# Changing a helical minibinder against a bacterial globin

The target, a globin from Gammaproteobacteria: MGINYEELFNNSYARILPGDKGDRFFTHFYTLFTKSTDDETSAHSVARRLEKQKIIYKTFFYMLSVANTHIVADYLVKITRESNPQNLNLPPSAYALWRRAVLQTVRDLDPECDEEIITAWAIVLAPGLEFMRRQAELNHKPPAQEGSA

The starting binder, 63 residues long: MKELSEYTKEEKIKKAKDQLMYLGSYVYLMTKFFKENGATEEDKKELKQQTDAYLAIVKLILQ

Predicted complex (target, then binder):
């Protein structure tokens, strides 16, 4: 009998994300993610902050929709996948930082968090993260030019 | 990972309900965000697509 990681994920989710709990979750996540991506303060930083917040919300929920819709594909695959526009792509390297920030947010906010809950989040998020990272590689391919000699 | 054809109807309905929970969170957060900060026409179109997905899942559960 194996561990039901989806049930662990959904129980953790229900403790920290629905409704107004999501405000705290995404504020904390945004803070950790932007700290790792080195934002500078400027006159334009408010607009950049708001745009990054939109990207973070859309990316998180589109990853869940893609992974979960895969299971319910005979119901909704086309509608859900068409609502995940490629303009949400981050650079490929950003998805590892995104993953770290989400997992640390769960660790910081879920009062019942343990290593099995962290594993559950990692397992459930992995297909969507890899899908988005792969799409970002196709969109952000580096030039074929050599950098040093 | 199970192939799609290996899921029972009950398993698919449970997954659909989980998806409704996630979409409900998204609609709540994005509606609040847009109310406070404004929304472009593209933002409104994308939010409508998610509410349409929510309704489609509800219909599938109710069949």
């Amino acid at each position: 009998m194996g561990i039901n990681y989806e049930e662990l994920f959904n129980n953790s989710y229900a403790r920290i994300l629905p409704g107004d709990k999501g405000d705290r979750f995404f504020t904390h996540f945004y803070t950790l993610f932007t700290k790792s991506t080195d934002d500078e303060t400027s006159a334009h930083s408010v607009a950049r902050r708001l745009e990054k917040q939109k990207i973070i919300y859309k990316t998180f929920f589109y990853m869940l929709s893609v992974a979960n819709t895969h299971i319910v594909a005979d119901y909704l695959v086309k509608i859900t996948r068409e609502s995940n526009p490629q303009n949400l792509n981050l650079p490929p390297s950003a998805y590892a930082l995104w993953r770290r920030a989400v997992l640390q947010t769960v660790r910081d906010l879920d009062p019942e968090c343990d290593e099995e809950i962290i594993t559950a989040w990692a397992i459930v998020l992995a297909p969507g993260l890899e899908f988005m990272r792969r799409q970002a590689e196709l969109n952000h391919k580096p030039p074929a030019q050599e950098g040093s000699a | 990972m199970k192939e799609l054809s290996e899921y029972t109807k009950e398993e698919k309905i449970k997954k659909a309900k989980d998806q409704l929970m996630y979409l409900g969170s998204y609609v709540y957060l994005m509606t609040k965000f847009f109310k406070e900060n404004g929304a472009t026409e593209e933002d409104k179109k994308e939010l409508k697509q998610q509410t349409d997905a929510y309704l489609a899942i509800v219909k599938l559960i109710l069949q």

The site is mostly helical. On the target, aromatic Phe9, Tyr13, Phe26, Tyr57 and Phe61 are flanked by acidic Glu6, Asp20 and Asp23 and basic Lys54 and Lys58. The binder initially lays its first helix across this surface, while its second reaches the two lysines and target Tyr62.

All structures and effects on binding here are computed, not measured. Each candidate is made from, and compared with, the baseline: the best design so far.

## Lys28 and Trp33

With lysine in place of Tyr28 and tryptophan in place of Phe33, predicted binding roughly matches the baseline. Lys28 still rests against target Gly19 and Asp20, adding a salt bridge to the latter. Trp33 keeps most of the old ring's packing and hydrogen-bonds to target Gln53. The added bonds bring no net gain, and neither change is kept.

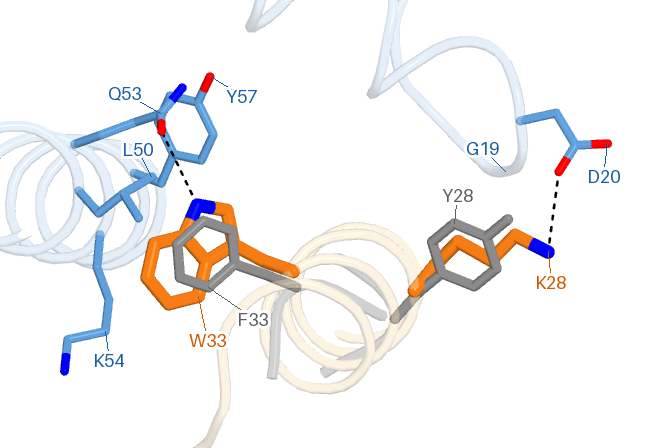
Lys28 and Trp33 near target Asp20, Gln53 and Tyr57, with old side chains gray, new ones orange and target residues blue. Dashes in these pictures mark polar contacts in a single prediction; the text follows the consensus of the predictions, so the two can differ.

## Pro29 and Gln32

The candidate with proline in place of Leu29 and glutamine in place of Lys32 is predicted to bind far worse, and the model cannot place it reliably. Leu29 had nestled against target Gly22, Phe26 and Phe61, while Lys32 paired with target Asp23. Proline tends to disrupt helices and glutamine cannot form a salt bridge, so either could be responsible.

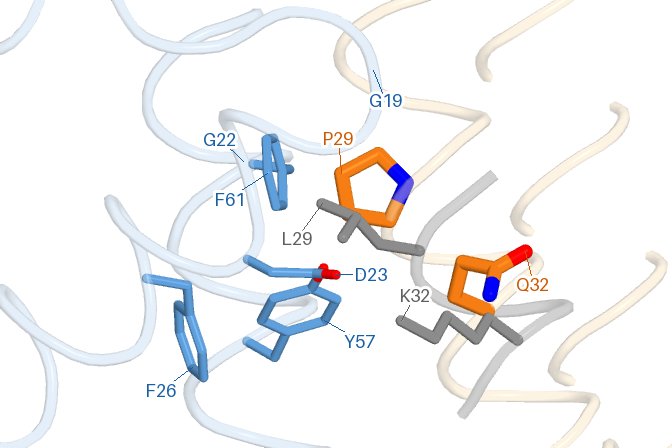
Pro29 and Gln32 with target Asp23, Phe26 and Phe61.

## Phe18 and Tyr34

Given phenylalanine in place of Asp18 and tyrosine in place of Phe34, the binder is expected to bind more strongly. Position 18 trades a hydrogen bond to target Asn10 for packing against it, and Tyr34 leans on target Lys54 as before. Binder Glu46 loses its salt bridge to target Lys58. Extra buried surface may outweigh those losses, though neither change can be credited alone. Both enter the baseline.

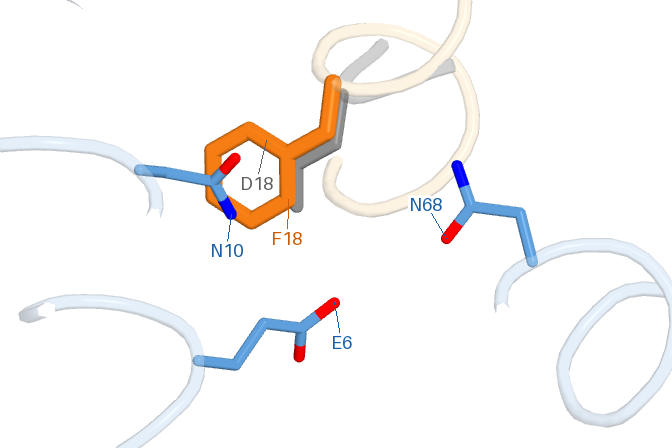
Phe18 with target Glu6, Asn10 and Asn68.

## Thr33 and Val37

Threonine in place of Phe33, with valine in place of Asn37, probably impairs predicted binding. The ring had covered target Leu50, Gln53, Lys54 and Tyr57, whereas threonine only grazes Gln53 and Tyr57. Valine preserves the contact with target Leu50, making lost bulk at 33 the likelier cause. The baseline stays.

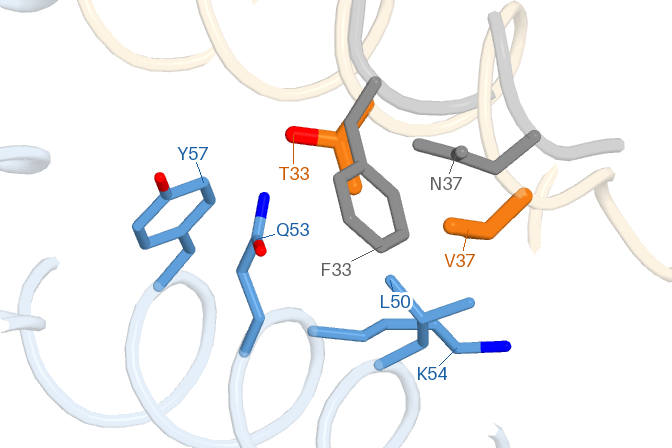
Thr33 and Val37 with target Leu50, Gln53, Lys54 and Tyr57.

## Leu18 and Gly19

Per the model, leucine in place of Phe18 and glycine in place of Gln19 sharply lower affinity. Leucine still meets target Asn10, but glycine gives up hydrogen bonds to target Ser65 and Asn68. Farther along, binder Leu29 and Phe33 lose some packing. Glycine's flexibility may loosen the helix, although the smaller residue at 18 could also contribute.

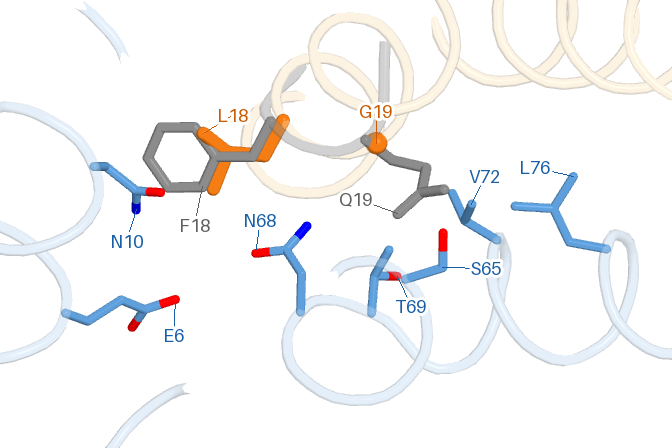
Leu18 and Gly19 with target Asn10, Ser65 and Asn68.

## Asp15 and Arg22

With aspartate in place of Lys15 and arginine in place of Tyr22, we get a weaker predicted binder. A salt bridge to target Glu6 becomes a close encounter between negative charges. Arginine hydrogen-bonds to target Ser65 but abandons tyrosine's contacts with target Phe9, Asn10, Tyr13 and Leu64, and the binder shifts. Both effects plausibly hurt.

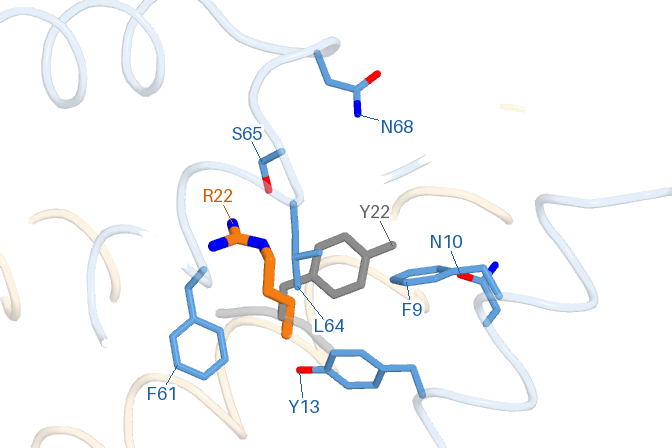
Arg22 with target Phe9, Tyr13, Leu64 and Ser65.

## Phe7 and Phe22

Phenylalanine in place of both Tyr7 and Tyr22 underperforms the baseline in the prediction. Position 7 loses its hold on target Ile71. Phe22 retains the aromatic packing but, lacking a hydroxyl, cannot hydrogen-bond to target Asn10. Either loss might explain the decline.

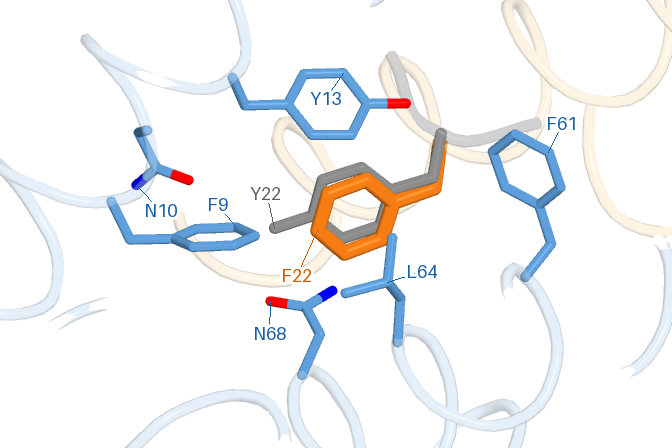
Phe22 with target Phe9, Asn10, Tyr13 and Leu64.

## Ile29 and Lys43

Modelled binding with isoleucine in place of Leu29 and lysine in place of Asp43 falls far below the baseline, with no dependable binding position. Asp43 had formed salt bridges to target Lys54 and Lys58, which a lysine would be expected to repel. Isoleucine, branching nearer the backbone, may also fit poorly against target Phe26 and Phe61.

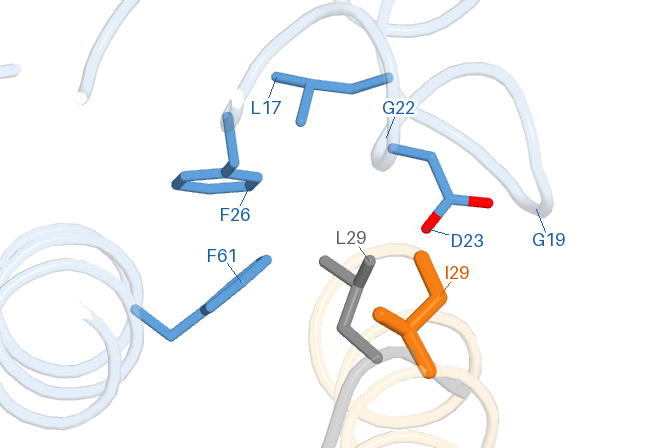
Ile29, laid onto the earlier design's pose, with target Gly22, Phe26 and Phe61.

## His22

With histidine in place of Tyr22, the candidate is predicted to bind about as strongly as the baseline. The smaller ring leaves target Phe9 and Asn10 and hydrogen-bonds to target Tyr13 and the backbone of target Phe61. Binder Phe18 gains packing on target Phe9 and Tyr13, while binder Ser25 loses its bond to that tyrosine. These exchanges seem to cancel, and Tyr22 stays.

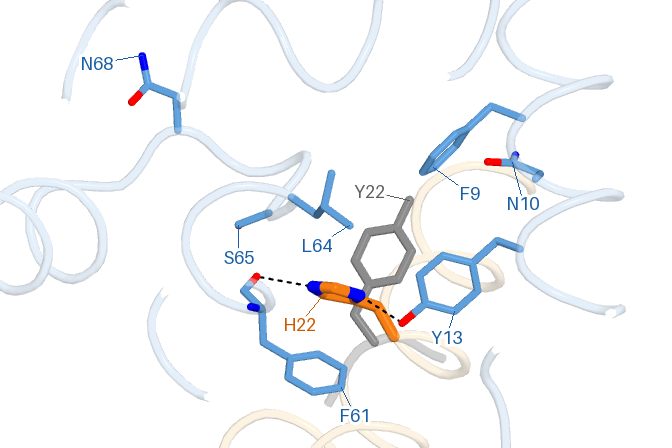
His22 with target Phe9, Tyr13, Phe61 and Leu64.

## Leu26

Leucine in place of Tyr26 probably weakens binding, according to the model. Tyrosine spanned target Lys58 and Phe61, but leucine reaches only Phe61. This lone change suggests that greasiness is not enough here, and that the ring's reach matters.

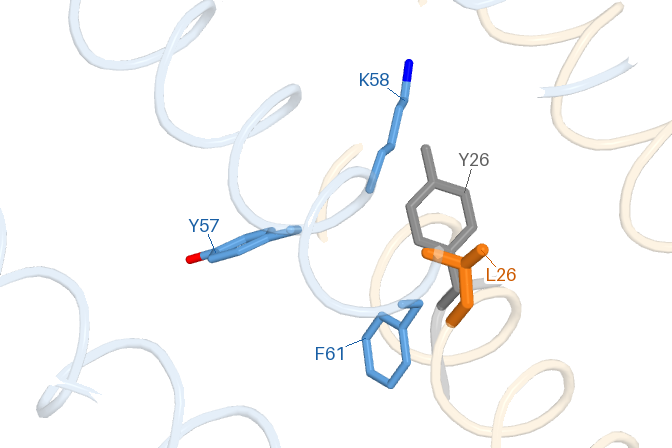
Leu26 with target Tyr57, Lys58 and Phe61.

## Met14 and Glu28

The model expects methionine in place of Lys14 and glutamate in place of Tyr28 to lower affinity. Methionine forfeits a salt bridge to target Glu7 and finds no lasting partner. Glutamate replaces packing on target Gly19 and Asp20 with a hydrogen bond to the Gly19 backbone. Both changes make the binder more negative beside acidic target residues, a likely drawback.

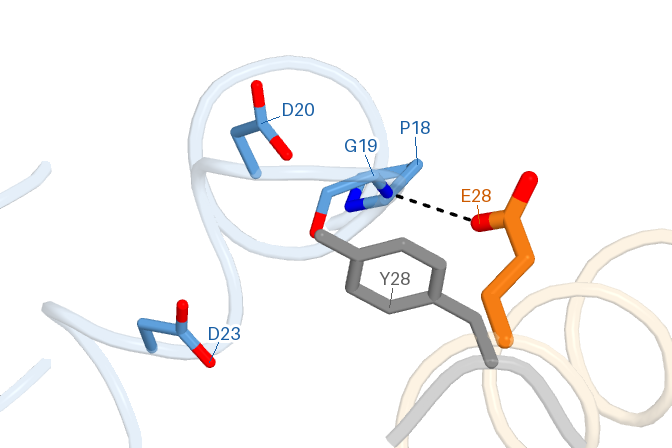
Glu28 with target Gly19, Asp20 and Asp23.

## Lys46 and Leu56

With lysine in place of Glu46 and leucine in place of Ala56, the binder is predicted to be far inferior, and no convincing complex emerges. Glu46 only brushed target Lys58, and Ala56 had no consistent target contact, so lost contacts explain little. Repulsion between the two lysines is one possibility.

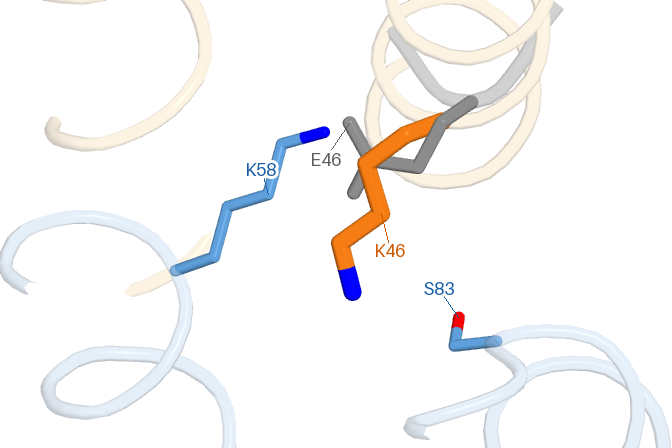
Lys46, laid onto the earlier design's pose, with target Lys58 and Ser83.

## Asp22

Aspartate in place of Tyr22 outperforms the baseline in the prediction. It gives up target Phe9, Asn10 and Leu64, but stays against target Tyr13 and hydrogen-bonds to it. The binder shifts: its Phe18 gains packing on target Phe9 and Tyr13, its Ser25 packs on that tyrosine too, and its Gln19 releases target Ser65.

A short polar side chain may let the helix settle around target Tyr13. Histidine made some of the same contacts without a gain, so the explanation is incomplete. Asp22 joins the baseline.

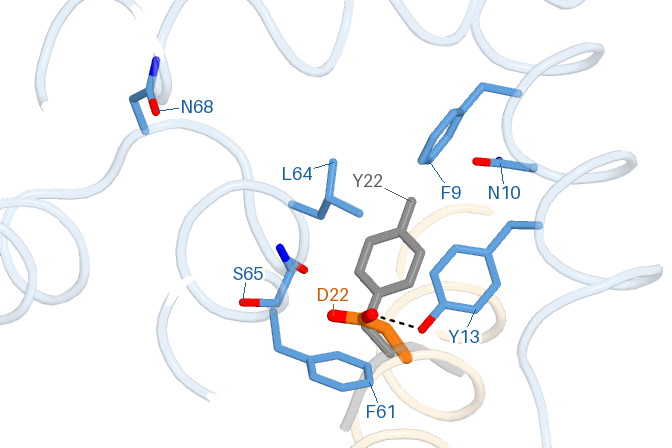
Asp22 with target Phe9, Asn10, Tyr13 and Leu64.

## Gln26 and Lys29

Predicted binding with glutamine in place of Tyr26 and lysine in place of Leu29 trails the baseline by a wide margin. Both still touch target Phe61, but position 26 leaves target Lys58, and position 29 leaves target Phe26 and Tyr57. The binder moves, and new backbone hydrogen bonds apparently cannot compensate for putting polar side chains on this aromatic patch.

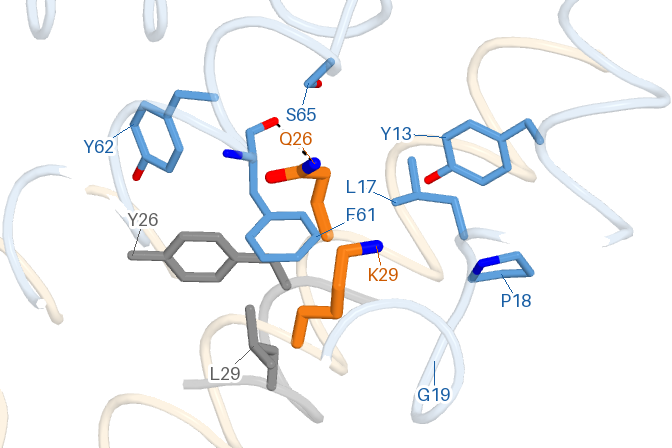
Gln26 and Lys29 with target Gly19, Phe61 and Ser65.

## Glu19 and Lys50

Carrying glutamate in place of Gln19 and lysine in place of Gln50, the candidate is computed to bind more strongly. Position 19 has no stable target contact before or after, and Lys50 packs against and hydrogen-bonds to target Tyr62 just as glutamine did. These contacts do not explain the gain, though binder Glu46 now packs against target Lys58 and Tyr62. Both changes are carried forward.

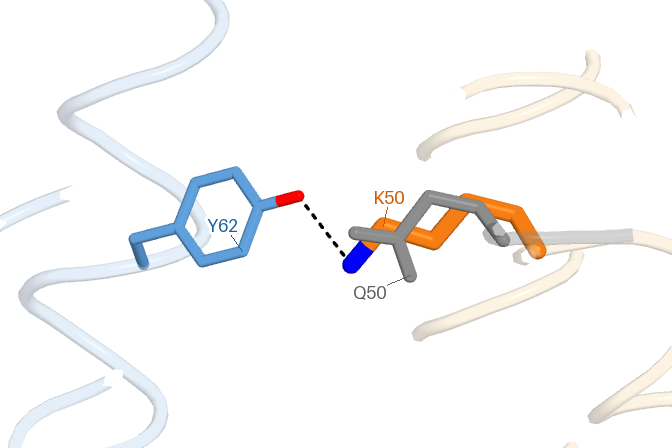
Lys50 with target Tyr62.

## Tyr25

Tyrosine in place of Ser25 is predicted to impair binding severely. Serine fitted against target Tyr13 and Phe61, hydrogen-bonding to the former. Tyrosine reaches target Leu17 and Phe26 instead, while binder Asp22 loses its packing on target Tyr13 and binder Lys15 its salt bridge. The ring seems too large for this spot.

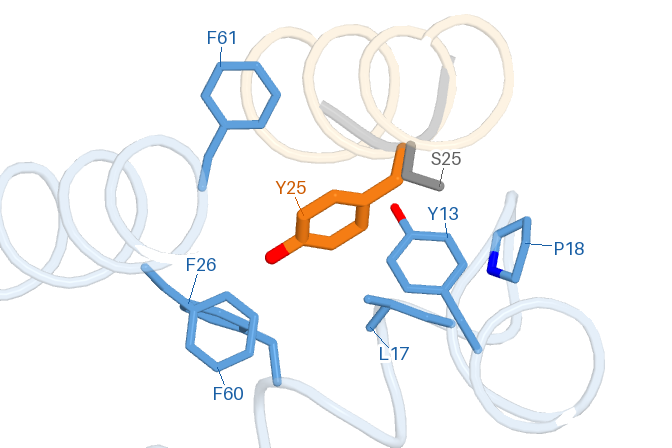
Tyr25 with target Tyr13, Leu17, Phe26 and Phe61.

## Gln30 and Phe46

Per the model, glutamine in place of Met30 and phenylalanine in place of Glu46 greatly reduce affinity, leaving the binder's position uncertain. Met30 had lain against target Lys58, while Glu46 formed a salt bridge to it and a hydrogen bond to target Tyr62. Phenylalanine can make neither bond, and glutamine is a more polar packing partner, so both may contribute.

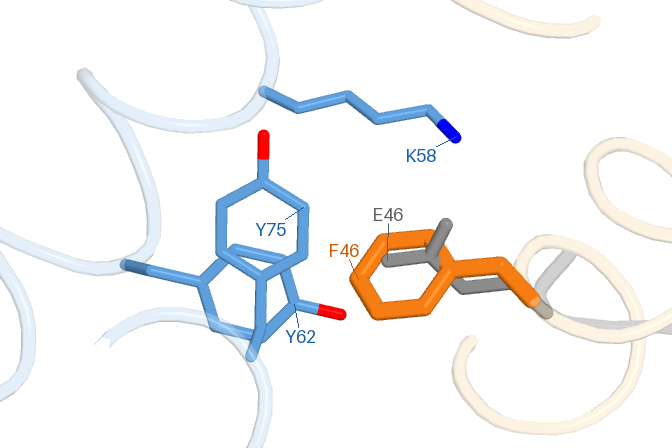
Phe46, laid onto the earlier design's pose, with target Lys58, Tyr62 and Tyr75.

## What this target wants

The best design is the candidate that introduced Glu19 and Lys50, which also carries Phe18, Asp22 and Tyr34. It is predicted to bind far better than the starting binder, with a confidently modelled interface.

Its sequence: MKELSEYTKEEKIKKAKFELMDLGSYVYLMTKFYKENGATEEDKKELKQKTDAYLAIVKLILQ

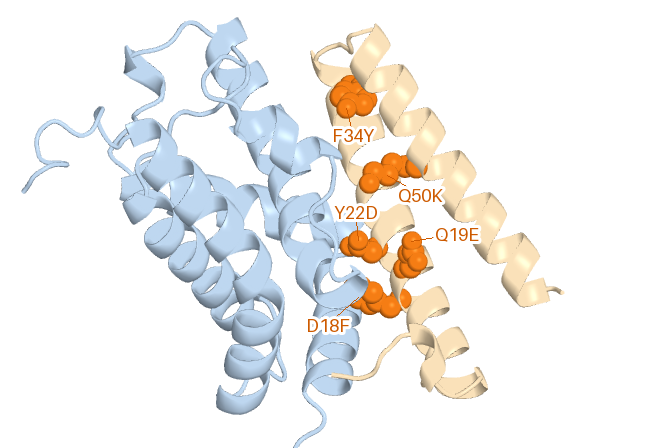
The whole final complex, with the target pale blue, the binder pale orange and side chains that differ from the start as orange spheres.

Around target Tyr13, the predictions favor an aromatic ring at binder position 18, a short hydrogen-bonding aspartate at 22 and a small serine at 25. Along target Phe26, Tyr57 and Phe61, they favor binder Tyr26, Leu29 and a large ring at 33. The clearest evidence concerns 22, 25 and 26, which were changed alone.

At the edges, the predictions favor complementary charge: binder Lys15 and Lys32 facing target Glu6 and Asp23, and binder Asp43 and Glu46 by the target's Lys54 and Lys58 patch. Binder Met30 and Tyr34 pack against those lysines, and binder Lys50 meets target Tyr62.

They argue against bulk at 25, a shorter side chain at 26 and, more tentatively because the changes came in pairs, a small residue at 33, replacing Leu29, proline or glycine within the first helix, and like charges facing across the interface.